# Fitting an antibody to the helices of an ABM domain

Let's begin with a phenylalanine. It sits on a helix of our target, an ABM domain-containing protein from Bacteroidota, and the antibody's heavy chain gathers around its ring. The helical surface nearby mixes lysines, acidic residues and small hydrophobic patches.

Here is the target: MFVRIVKMSFHPEKIEAFLFNFNEKKEFIRKSAGCRLLELYRDKTNPSIFFTYSYWDTEQDLENYRNSDLFKGVWAKTKVLFNDKPQAWSLDKLTSLP

Here is our starting antibody Fv: VH: QVQLQESGPGLVKPSETLSLTCTVSGFPLTKISIHWVRQAPGKGLEWLGVIDTHGLKLYNTPFTSRLTISVDTSKNQFSLKLSSVTAADTAVYYCARKDIGDNVHWGQGTLVTVSS VL: EIVLTQSPDFQSVTPKEKVTITCRASQSVEDELHWYQQKPDQSPKLLIKHASKLVSGIPSRFSGSGSGTDFTLTINSLEAEDAATYYCQQDLLDIITFGQGTKLEIK

Modelled complex:
């Protein structure tokens, strides 16, 4: 299991469209094979910056999702709303404290 | 089978507020969105806006000052209010739902006539 | 913001003929372009989604093609029941827009 983080930045006037699109598909994304968690975050200082935080069982599960029609449709509608290039990381969890 | 049924007054006087409801049956409302589209007699389709069950909404630009769309999930109802109507607002009004496969289901539409 | 322009506005057609309707977007909509059929006094009916994906239950004589800004709806062998108005629609951006419509009539 690893963590996937995606940073996105949107034009201010497109934020509601992003949230609408995400809300429409989030439960289907979460039900993708190997997905164990999906959370959406907004930066507290810059309200145009968002992060998704997700757990995936294997890198192959993430790759299968990224090649799916679900992902392609979600990304097509999301990427047209960006005001800056998105970034993504696949991370190992080194420490977790309750 | 999902069914959508628009209802409203049929006739509205100029300068008043047009109010419509869309009742959804055969499907739980918890994860859906409802689009509103209208069509003036003999004219094309015009998208008005969309709302989800959390109340998040998007409006077509010309309508942002006059249009309010809302949802009451306890009644499985979506509502549209258009203020300060004129004869140009005479149209058949539709509600529509997009499903998970991106297929679209339309209500039958309801004619609203704006006339003195 | 995205204007969809259909051509032609009207076409009078003979059964069994091939019919082509075009839709041009003012900017790229990628493949987020959909086609509807509307008969008089009826609600619109989705025919083609995502430029080329035929909706279940729609006759195979209907097909769609294109991407970006230029799209085509084709009816390979027109039937009398295909007399209707046809609309393209995009939903790539947050403001959904329709083309002005193309009316097909039977000769």
């Amino acid at each position: 299991m690893f963590v996937r983080i995606v940073k996105m930045s949107f034009h201010p006037e497109k934020i509601e469209a992003f949230l609408f699109n995400f809300n429409e598909k989030k439960e289907f994304i979460r039900k993708s094979a190997g997905c164990r968690l999906l959370e959406l975050y907004r930066d507290k200082t810059n309200p145009s910056i968002f992060f998704t935080y997700s757990y995936w069982d294997t890198e192959q599960d993430l790759e299968n999702y990224r090649n799916s029609d679900l992902f392609k449709g979600v990304w097509a509608k999301t990427k047209v709303l960006f005001n800056d290039k998105p970034q993504a990381w696949s991370l190992d969890k080194l420490t977790s404290l309750p | 089978q999902v069914q959508l049924q628009e209802s409203g007054p049929g006739l509205v006087k100029p300068s008043e507020t047009l109010s419509l409801t869309c009742t959804v049956s055969g499907f739980p409302l918890t994860k859906i969105s409802i689009h509103w589209v209208r069509q003036a007699p003999g004219k094309g389709l015009e998208w008005l806006g969309v709302i989800d069950t959390h109340g998040l909404k998007l409006y077509n630009t010309p309508f942002t000052s006059r249009l309010t769309i809302s949802v009451d999930t306890s009644k499985n109802q979506f509502s549209l209010k258009l203020s300060s109507v004129t004869a140009a607002d005479t149209a058949v009004y539709y509600c529509a739902r997009k499903d998970i496969g991106d297929n679209v289901h339309w209500g039958q539409g309801t004619l609203v006539t704006v006339s003195s | 913001e995205i204007v969809l322009t259909q051509s032609p506005d009207f076409q009078s057609v003979t059964p069994k003929e091939k019919v082509t309707i075009t839709c041009r977007a003012s900017q790229s909509v990628e493949d987020e372009l959909h086609w509807y059929q509307q008969k008089p006094d009826q609600s619109p009916k989705l025919l083609i989604k995502h430029a080329s994906k035929l909706v279940s239950g729609i006759p195979s004589r209907f097909s769609g093609s294109g991407s970006g800004t230029d799209f085509t709806l084709t009816i390979n062998s027109l039937e009398a029941e295909d007399a209707a108005t046809y609309y393209c629609q995009q939903d790539l951006l947050d403001i959904i827009t329709f083309g002005q419509g193309t009316k097909l009539e039977i000769k």

We number each chain sequentially, without an antibody numbering scheme, and the phenylalanine is target F20. Heavy-chain S33, V50, D52, L56 and L58 lie against it, while acidic light-chain residues pair with target K14, K77 and K79.

We compare each variant with the parent, meaning the best design so far. Every structure and outcome here comes from computational prediction, and none from a laboratory measurement.

## 1. Heavy-chain I100 and light-chain I96

We start with a pair of substitutions: I to Q at position 100 in heavy-chain CDR-H3, and I to Y at position 96 in light-chain CDR-L3. I100 rests against target F28, while I96 has no steady target contact.

Predicted binding is stronger, and this variant becomes the parent. The glutamine still lies against F28, and the tyrosine just grazes target F20. The F28 contact evidently tolerates a polar side chain, but we cannot credit either substitution alone.

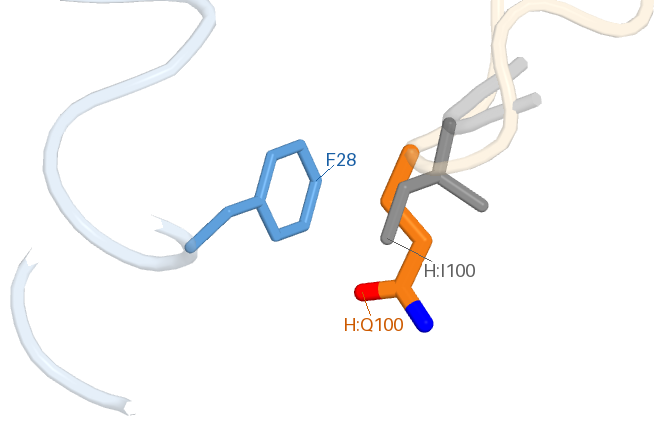
Heavy-chain I to Q at position 100 beside target F28, with the old side chain gray, the new one orange and the target blue. Throughout, dashed lines are the polar contacts of just the one model drawn; the text counts only contacts that most of the models share.

## 2. Heavy-chain L58 and light-chain Y96

Next come heavy-chain L to V at position 58 and light-chain Y to D at position 96. L58, in CDR-H2, covers target E16, A17 and F20, and Y96 brushes F20.

The variant ranks far worse, so we keep the parent. No reliable pose emerges. A shorter side chain might uncover F20, and a carboxylate might sit poorly beside the ring, but we cannot separate these possibilities.

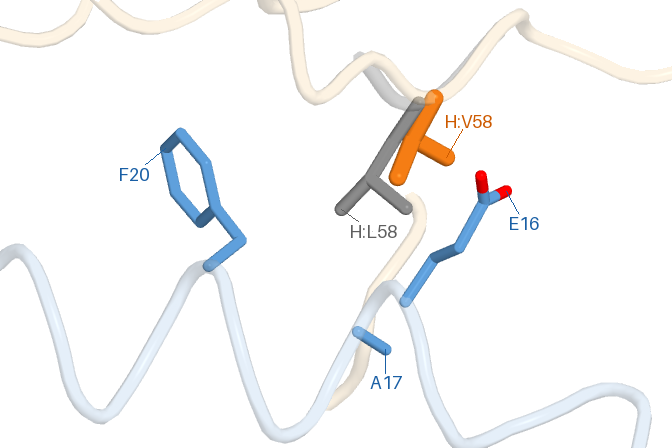
Heavy-chain L to V at position 58, laid onto the parent's pose with target E16, A17 and F20.

## 3. Heavy-chain T53

Now take T to G at position 53 in heavy-chain CDR-H2. The threonine has no lasting contact with the target.

This is predicted to boost binding, and we carry it forward. Glycine makes no steady contact either. Elsewhere, heavy-chain Q100 gains a backbone hydrogen bond to target K25, and heavy-chain D102 comes near the like charge of target E24. Perhaps glycine's backbone freedom lets the loops settle differently.

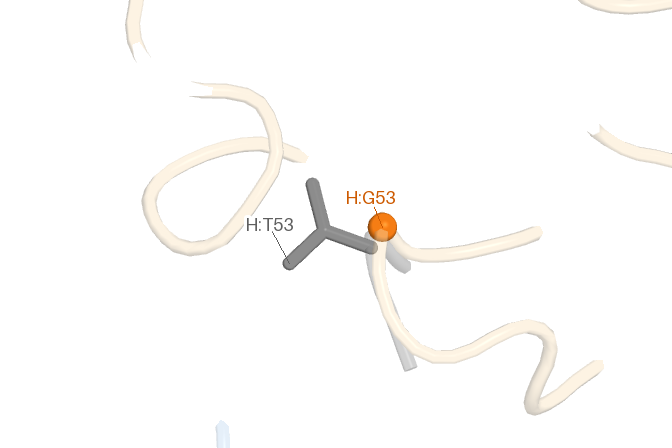
Heavy-chain T to G at position 53, with no target residue close enough to draw.

## 4. Heavy-chain D52

Next door, heavy-chain D52 sits against target F20. The substitution is D to M at position 52.

Predicted affinity is much lower, and the aspartate stays. Methionine reaches target F20, N23 and E24, but heavy-chain S33 loses F20 and heavy-chain L56 loses target L19. The longer side chain seems to make its contacts at its neighbors' expense.

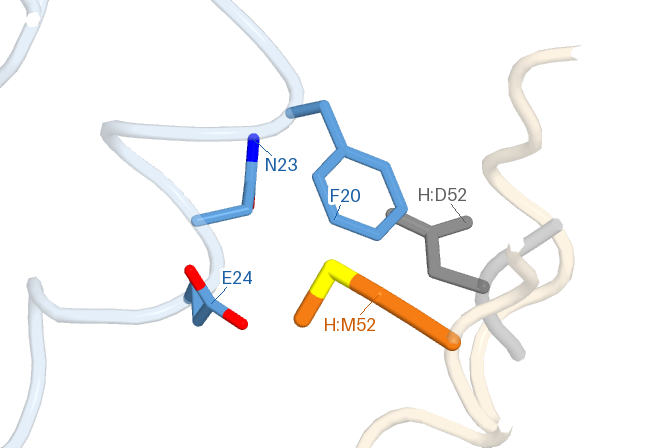
Heavy-chain D to M at position 52, with target F20, N23 and E24.

## 5. Heavy-chain K98

In CDR-H3, consider heavy-chain K to Y at position 98. In the parent, this lysine lies against target E24 and forms a salt bridge with it, although it is also near the positive charge of target K77.

Predicted binding is far weaker, so we keep lysine. Tyrosine finds no steady partner, and the backbone hydrogen bond from heavy-chain Q100 to target K25 disappears. Heavy-chain S33 picks up a hydrogen bond to E24, apparently a poor replacement for the charge pair.

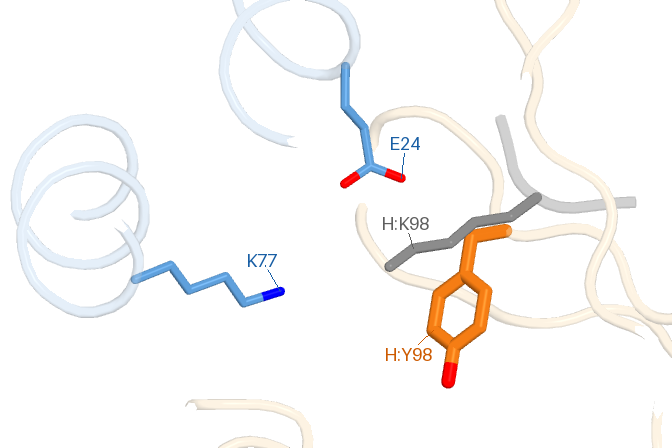
Heavy-chain K to Y at position 98, with target E24 and K77.

## 6. Light-chain E30

Let's cross to CDR-L1 for light-chain E to W at position 30. The glutamate forms a salt bridge with target K79.

This variant ranks worse and is set aside. Tryptophan does lie against K79, but it offers no negative charge. That lysine probably gains more from an ionic partner than from a broad aromatic surface.

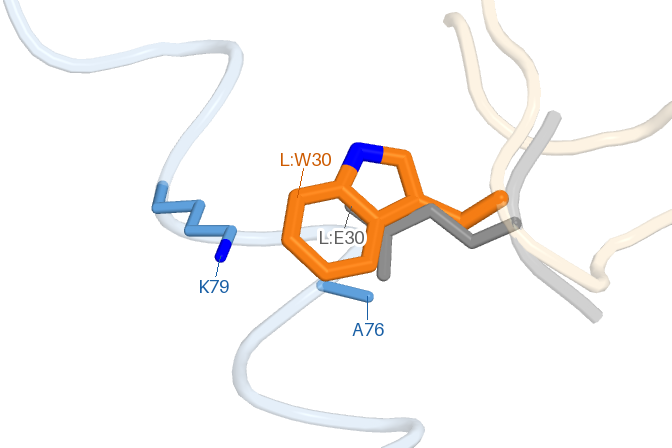
Light-chain E to W at position 30, with target A76 and K79.

## 7. Light-chain L92

Light-chain L92, in CDR-L3, nestles against target A76 and K77. What happens with L to A at position 92?

The substitution is predicted to diminish binding, and leucine stays. Alanine only skims target K77 and V80. Remember that a lysine has a hydrocarbon stem as well as a charged tip, and a methyl group is probably too short to cover this patch.

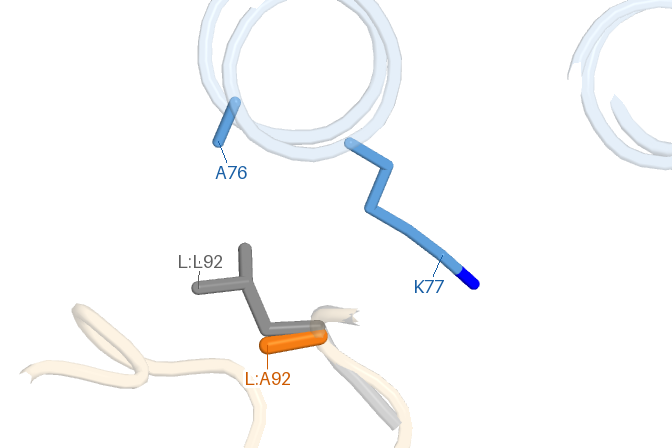
Light-chain L to A at position 92, with target A76 and K77.

## 8. Heavy-chain K98

We return to the heavy-chain lysine that pairs with target E24 near target K77, this time with K to G at position 98.

Predicted affinity is far lower, and the parent stands. Glycine has no steady contact. As with tyrosine, heavy-chain S33 bonds to E24 while heavy-chain Q100 loses its bond to target K25. Since a large residue and a tiny one behave alike, the likely cause is the missing lysine, whose salt bridge seems to outweigh any repulsion from K77.

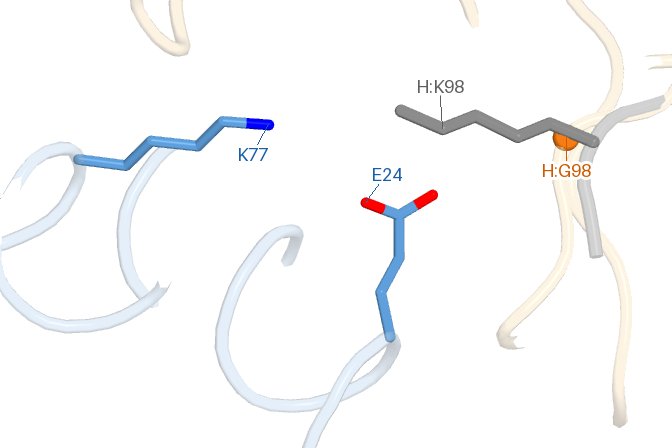
Heavy-chain K to G at position 98, with target E24 and K77.

## 9. Heavy-chain D52

Here is heavy-chain D to Y at position 52, which puts an aromatic ring where aspartate meets target F20.

It ranks far worse, and we leave it behind. The complex has no dependable pose from which to read contacts. Aromatic rings often pair well, but there may be no room for another here.

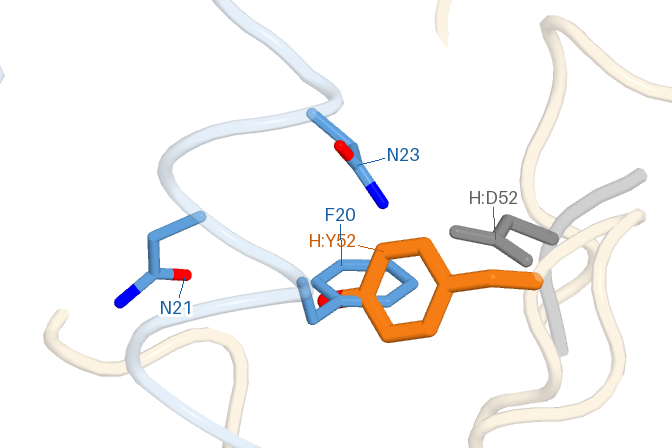
Heavy-chain D to Y at position 52, laid onto the parent's pose with target F20, N21 and N23.

## 10. Light-chain L93

Back in CDR-L3, we have light-chain L to Y at position 93. The leucine makes a hydrophobic contact with target V80.

Predicted binding is much weaker, so the parent is unchanged. The antibody cannot be placed with confidence. One possibility is that tyrosine's longer, stiffer side chain crowds the helix carrying V80.

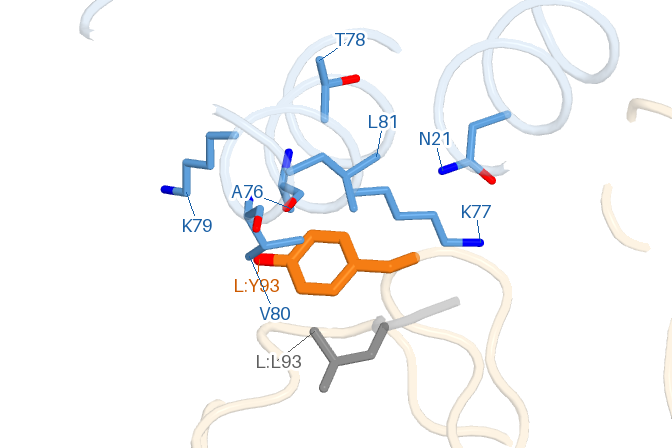
Light-chain L to Y at position 93, laid onto the parent's pose with target N21 and A76 through L81.

## 11. Heavy-chain D52

Now consider heavy-chain D to V at position 52. The aspartate against target F20 gives way to a hydrophobic residue of similar size.

This is predicted to diminish binding sharply, and we retain aspartate. The pose is uncertain, but size alone now looks insufficient to explain this position. Valine lacks polarity and branches close to the backbone, and either could matter.

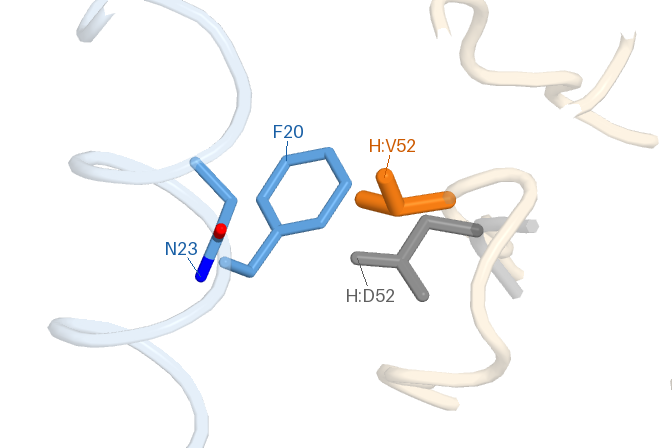
Heavy-chain D to V at position 52, with target F20 and N23.

## 12. Light-chain D31

This variant reverses a charge in CDR-L1: light-chain D to K at position 31. The aspartate has no steady partner on the target.

Predicted affinity is higher, giving us a new parent. Lysine has no steady partner either, but neighboring light-chain E30 now rests against target A76. The effect may be indirect, with the new charge shifting an otherwise acidic stretch of loop.

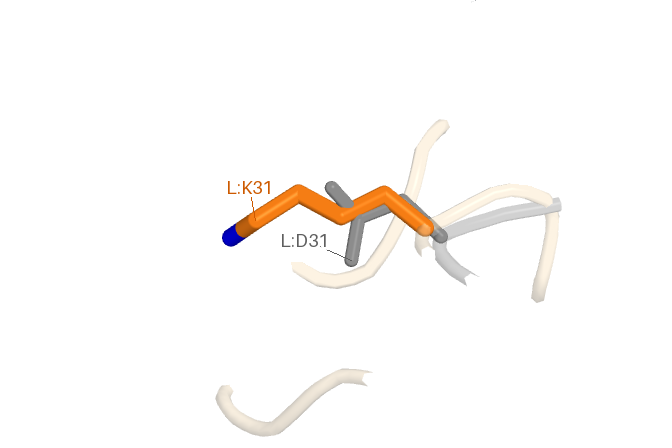
Light-chain D to K at position 31, with no target residue near enough to show.

## 13. Light-chain I95

Next is I to P at position 95 in light-chain CDR-L3, where isoleucine makes no consistent target contact.

The variant ranks better, and proline joins the parent. It has no steady contact itself, yet the interface shifts. Heavy-chain L58 gains target E16, heavy-chain L56 loses E16 and F20, and light-chain L93 loses target V80. Proline may hold the loop in a useful shape, though the contacts alone don't explain the gain.

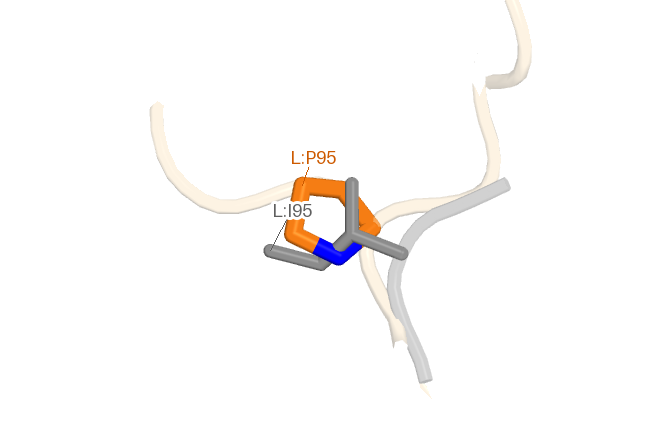
Light-chain I to P at position 95, with no target residue within drawing range.

## 14. Heavy-chain G101

In CDR-H3, heavy-chain G101 lightly brushes target K25 and F28. The substitution is G to Q at position 101.

Predicted binding is essentially unchanged, so glycine stays. Glutamine settles against F28, but whatever that adds may be offset by the cost of ordering a flexible side chain.

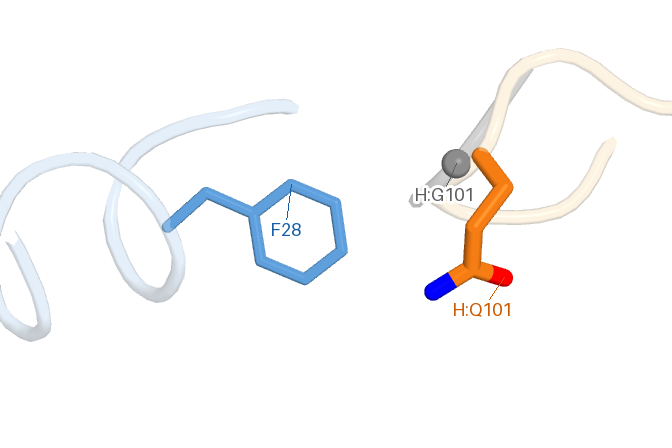
Heavy-chain G to Q at position 101, with target F28.

## 15. Heavy-chain D52

We come back to the aspartate against target F20 with heavy-chain D to S at position 52.

This ranks about level with the parent, which we keep. Serine only grazes target F20 and N23. Heavy-chain L56 trades target L19 for F20 and N23, heavy-chain S33 gains a hydrogen bond to target E24, and light-chain D94 loses its salt bridge with target K14. Set beside methionine, tyrosine and valine, serine suggests that this position needs a small polar residue, with the charge optional.

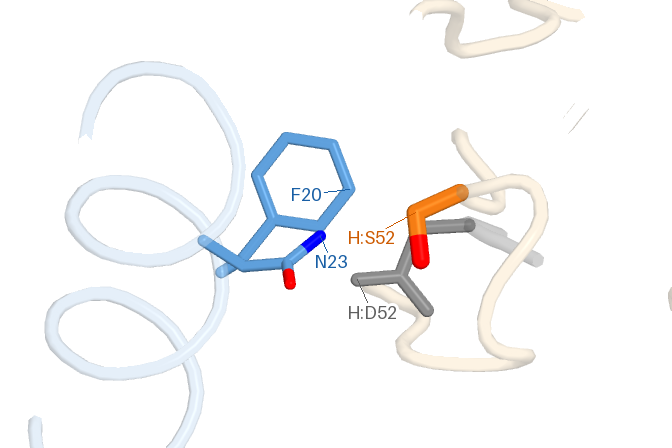
Heavy-chain D to S at position 52, with target F20 and N23.

## 16. Heavy-chain K31

In CDR-H1, heavy-chain K31 forms a salt bridge with target E27. Here we have K to H at position 31.

Predicted affinity hardly moves, and the parent keeps its lysine. Histidine forms a hydrogen bond to E27, which appears to serve about as well as the salt bridge.

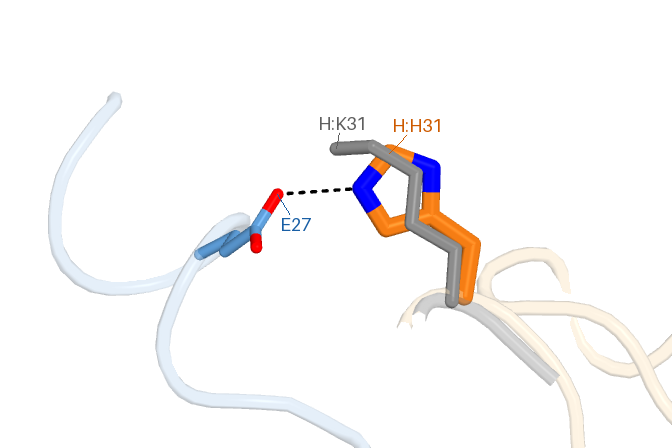
Heavy-chain K to H at position 31, with target E27.

## What this target wants from a binder

The best design in the series is variant 13, which ranks far better than the start and has a confidently predicted interface. Its heavy chain carries T to G at position 53 and I to Q at position 100. Its light chain carries D to K at position 31, I to P at position 95 and I to Y at position 96.

Here is its sequence: VH: QVQLQESGPGLVKPSETLSLTCTVSGFPLTKISIHWVRQAPGKGLEWLGVIDGHGLKLYNTPFTSRLTISVDTSKNQFSLKLSSVTAADTAVYYCARKDQGDNVHWGQGTLVTVSS VL: EIVLTQSPDFQSVTPKEKVTITCRASQSVEKELHWYQQKPDQSPKLLIKHASKLVSGIPSRFSGSGSGTDFTLTINSLEAEDAATYYCQQDLLDPYTFGQGTKLEIK

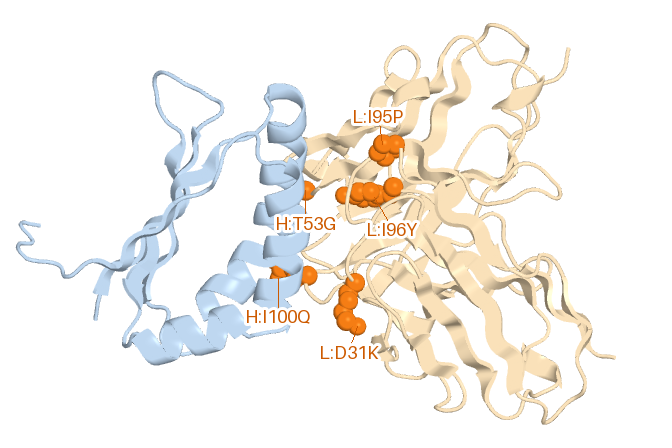
The whole final complex, with the target pale blue, the binder pale orange and side chains that differ from the start as orange spheres.

So what do the predictions favor? First, they favor a close fit around target F20, supplied by heavy-chain S33, V50, D52 and L58, with a small polar residue at position 52. They also favor leucine over alanine at light-chain position 92, where it covers target A76, K77 and V80.

Second, they favor complementary charges, above all heavy-chain K98 against target E24, and also light-chain E30 against target K79. Heavy-chain D102 and light-chain K53, D91 and D94 form further salt bridges, although no variant substitutes them. Target E27 accepts either lysine or histidine as its partner.

Third, they favor heavy-chain G53 and light-chain K31 and P95, which make no steady target contact and probably act through loop shape. Heavy-chain Q100 and light-chain Y96 are supported only as a pair.

To preserve predicted binding, avoid bulky or hydrophobic residues at heavy-chain position 52, tyrosine at light-chain position 93, and heavy-chain V58 combined with light-chain D96. And avoid taking the charged partners away from target E24 and K79.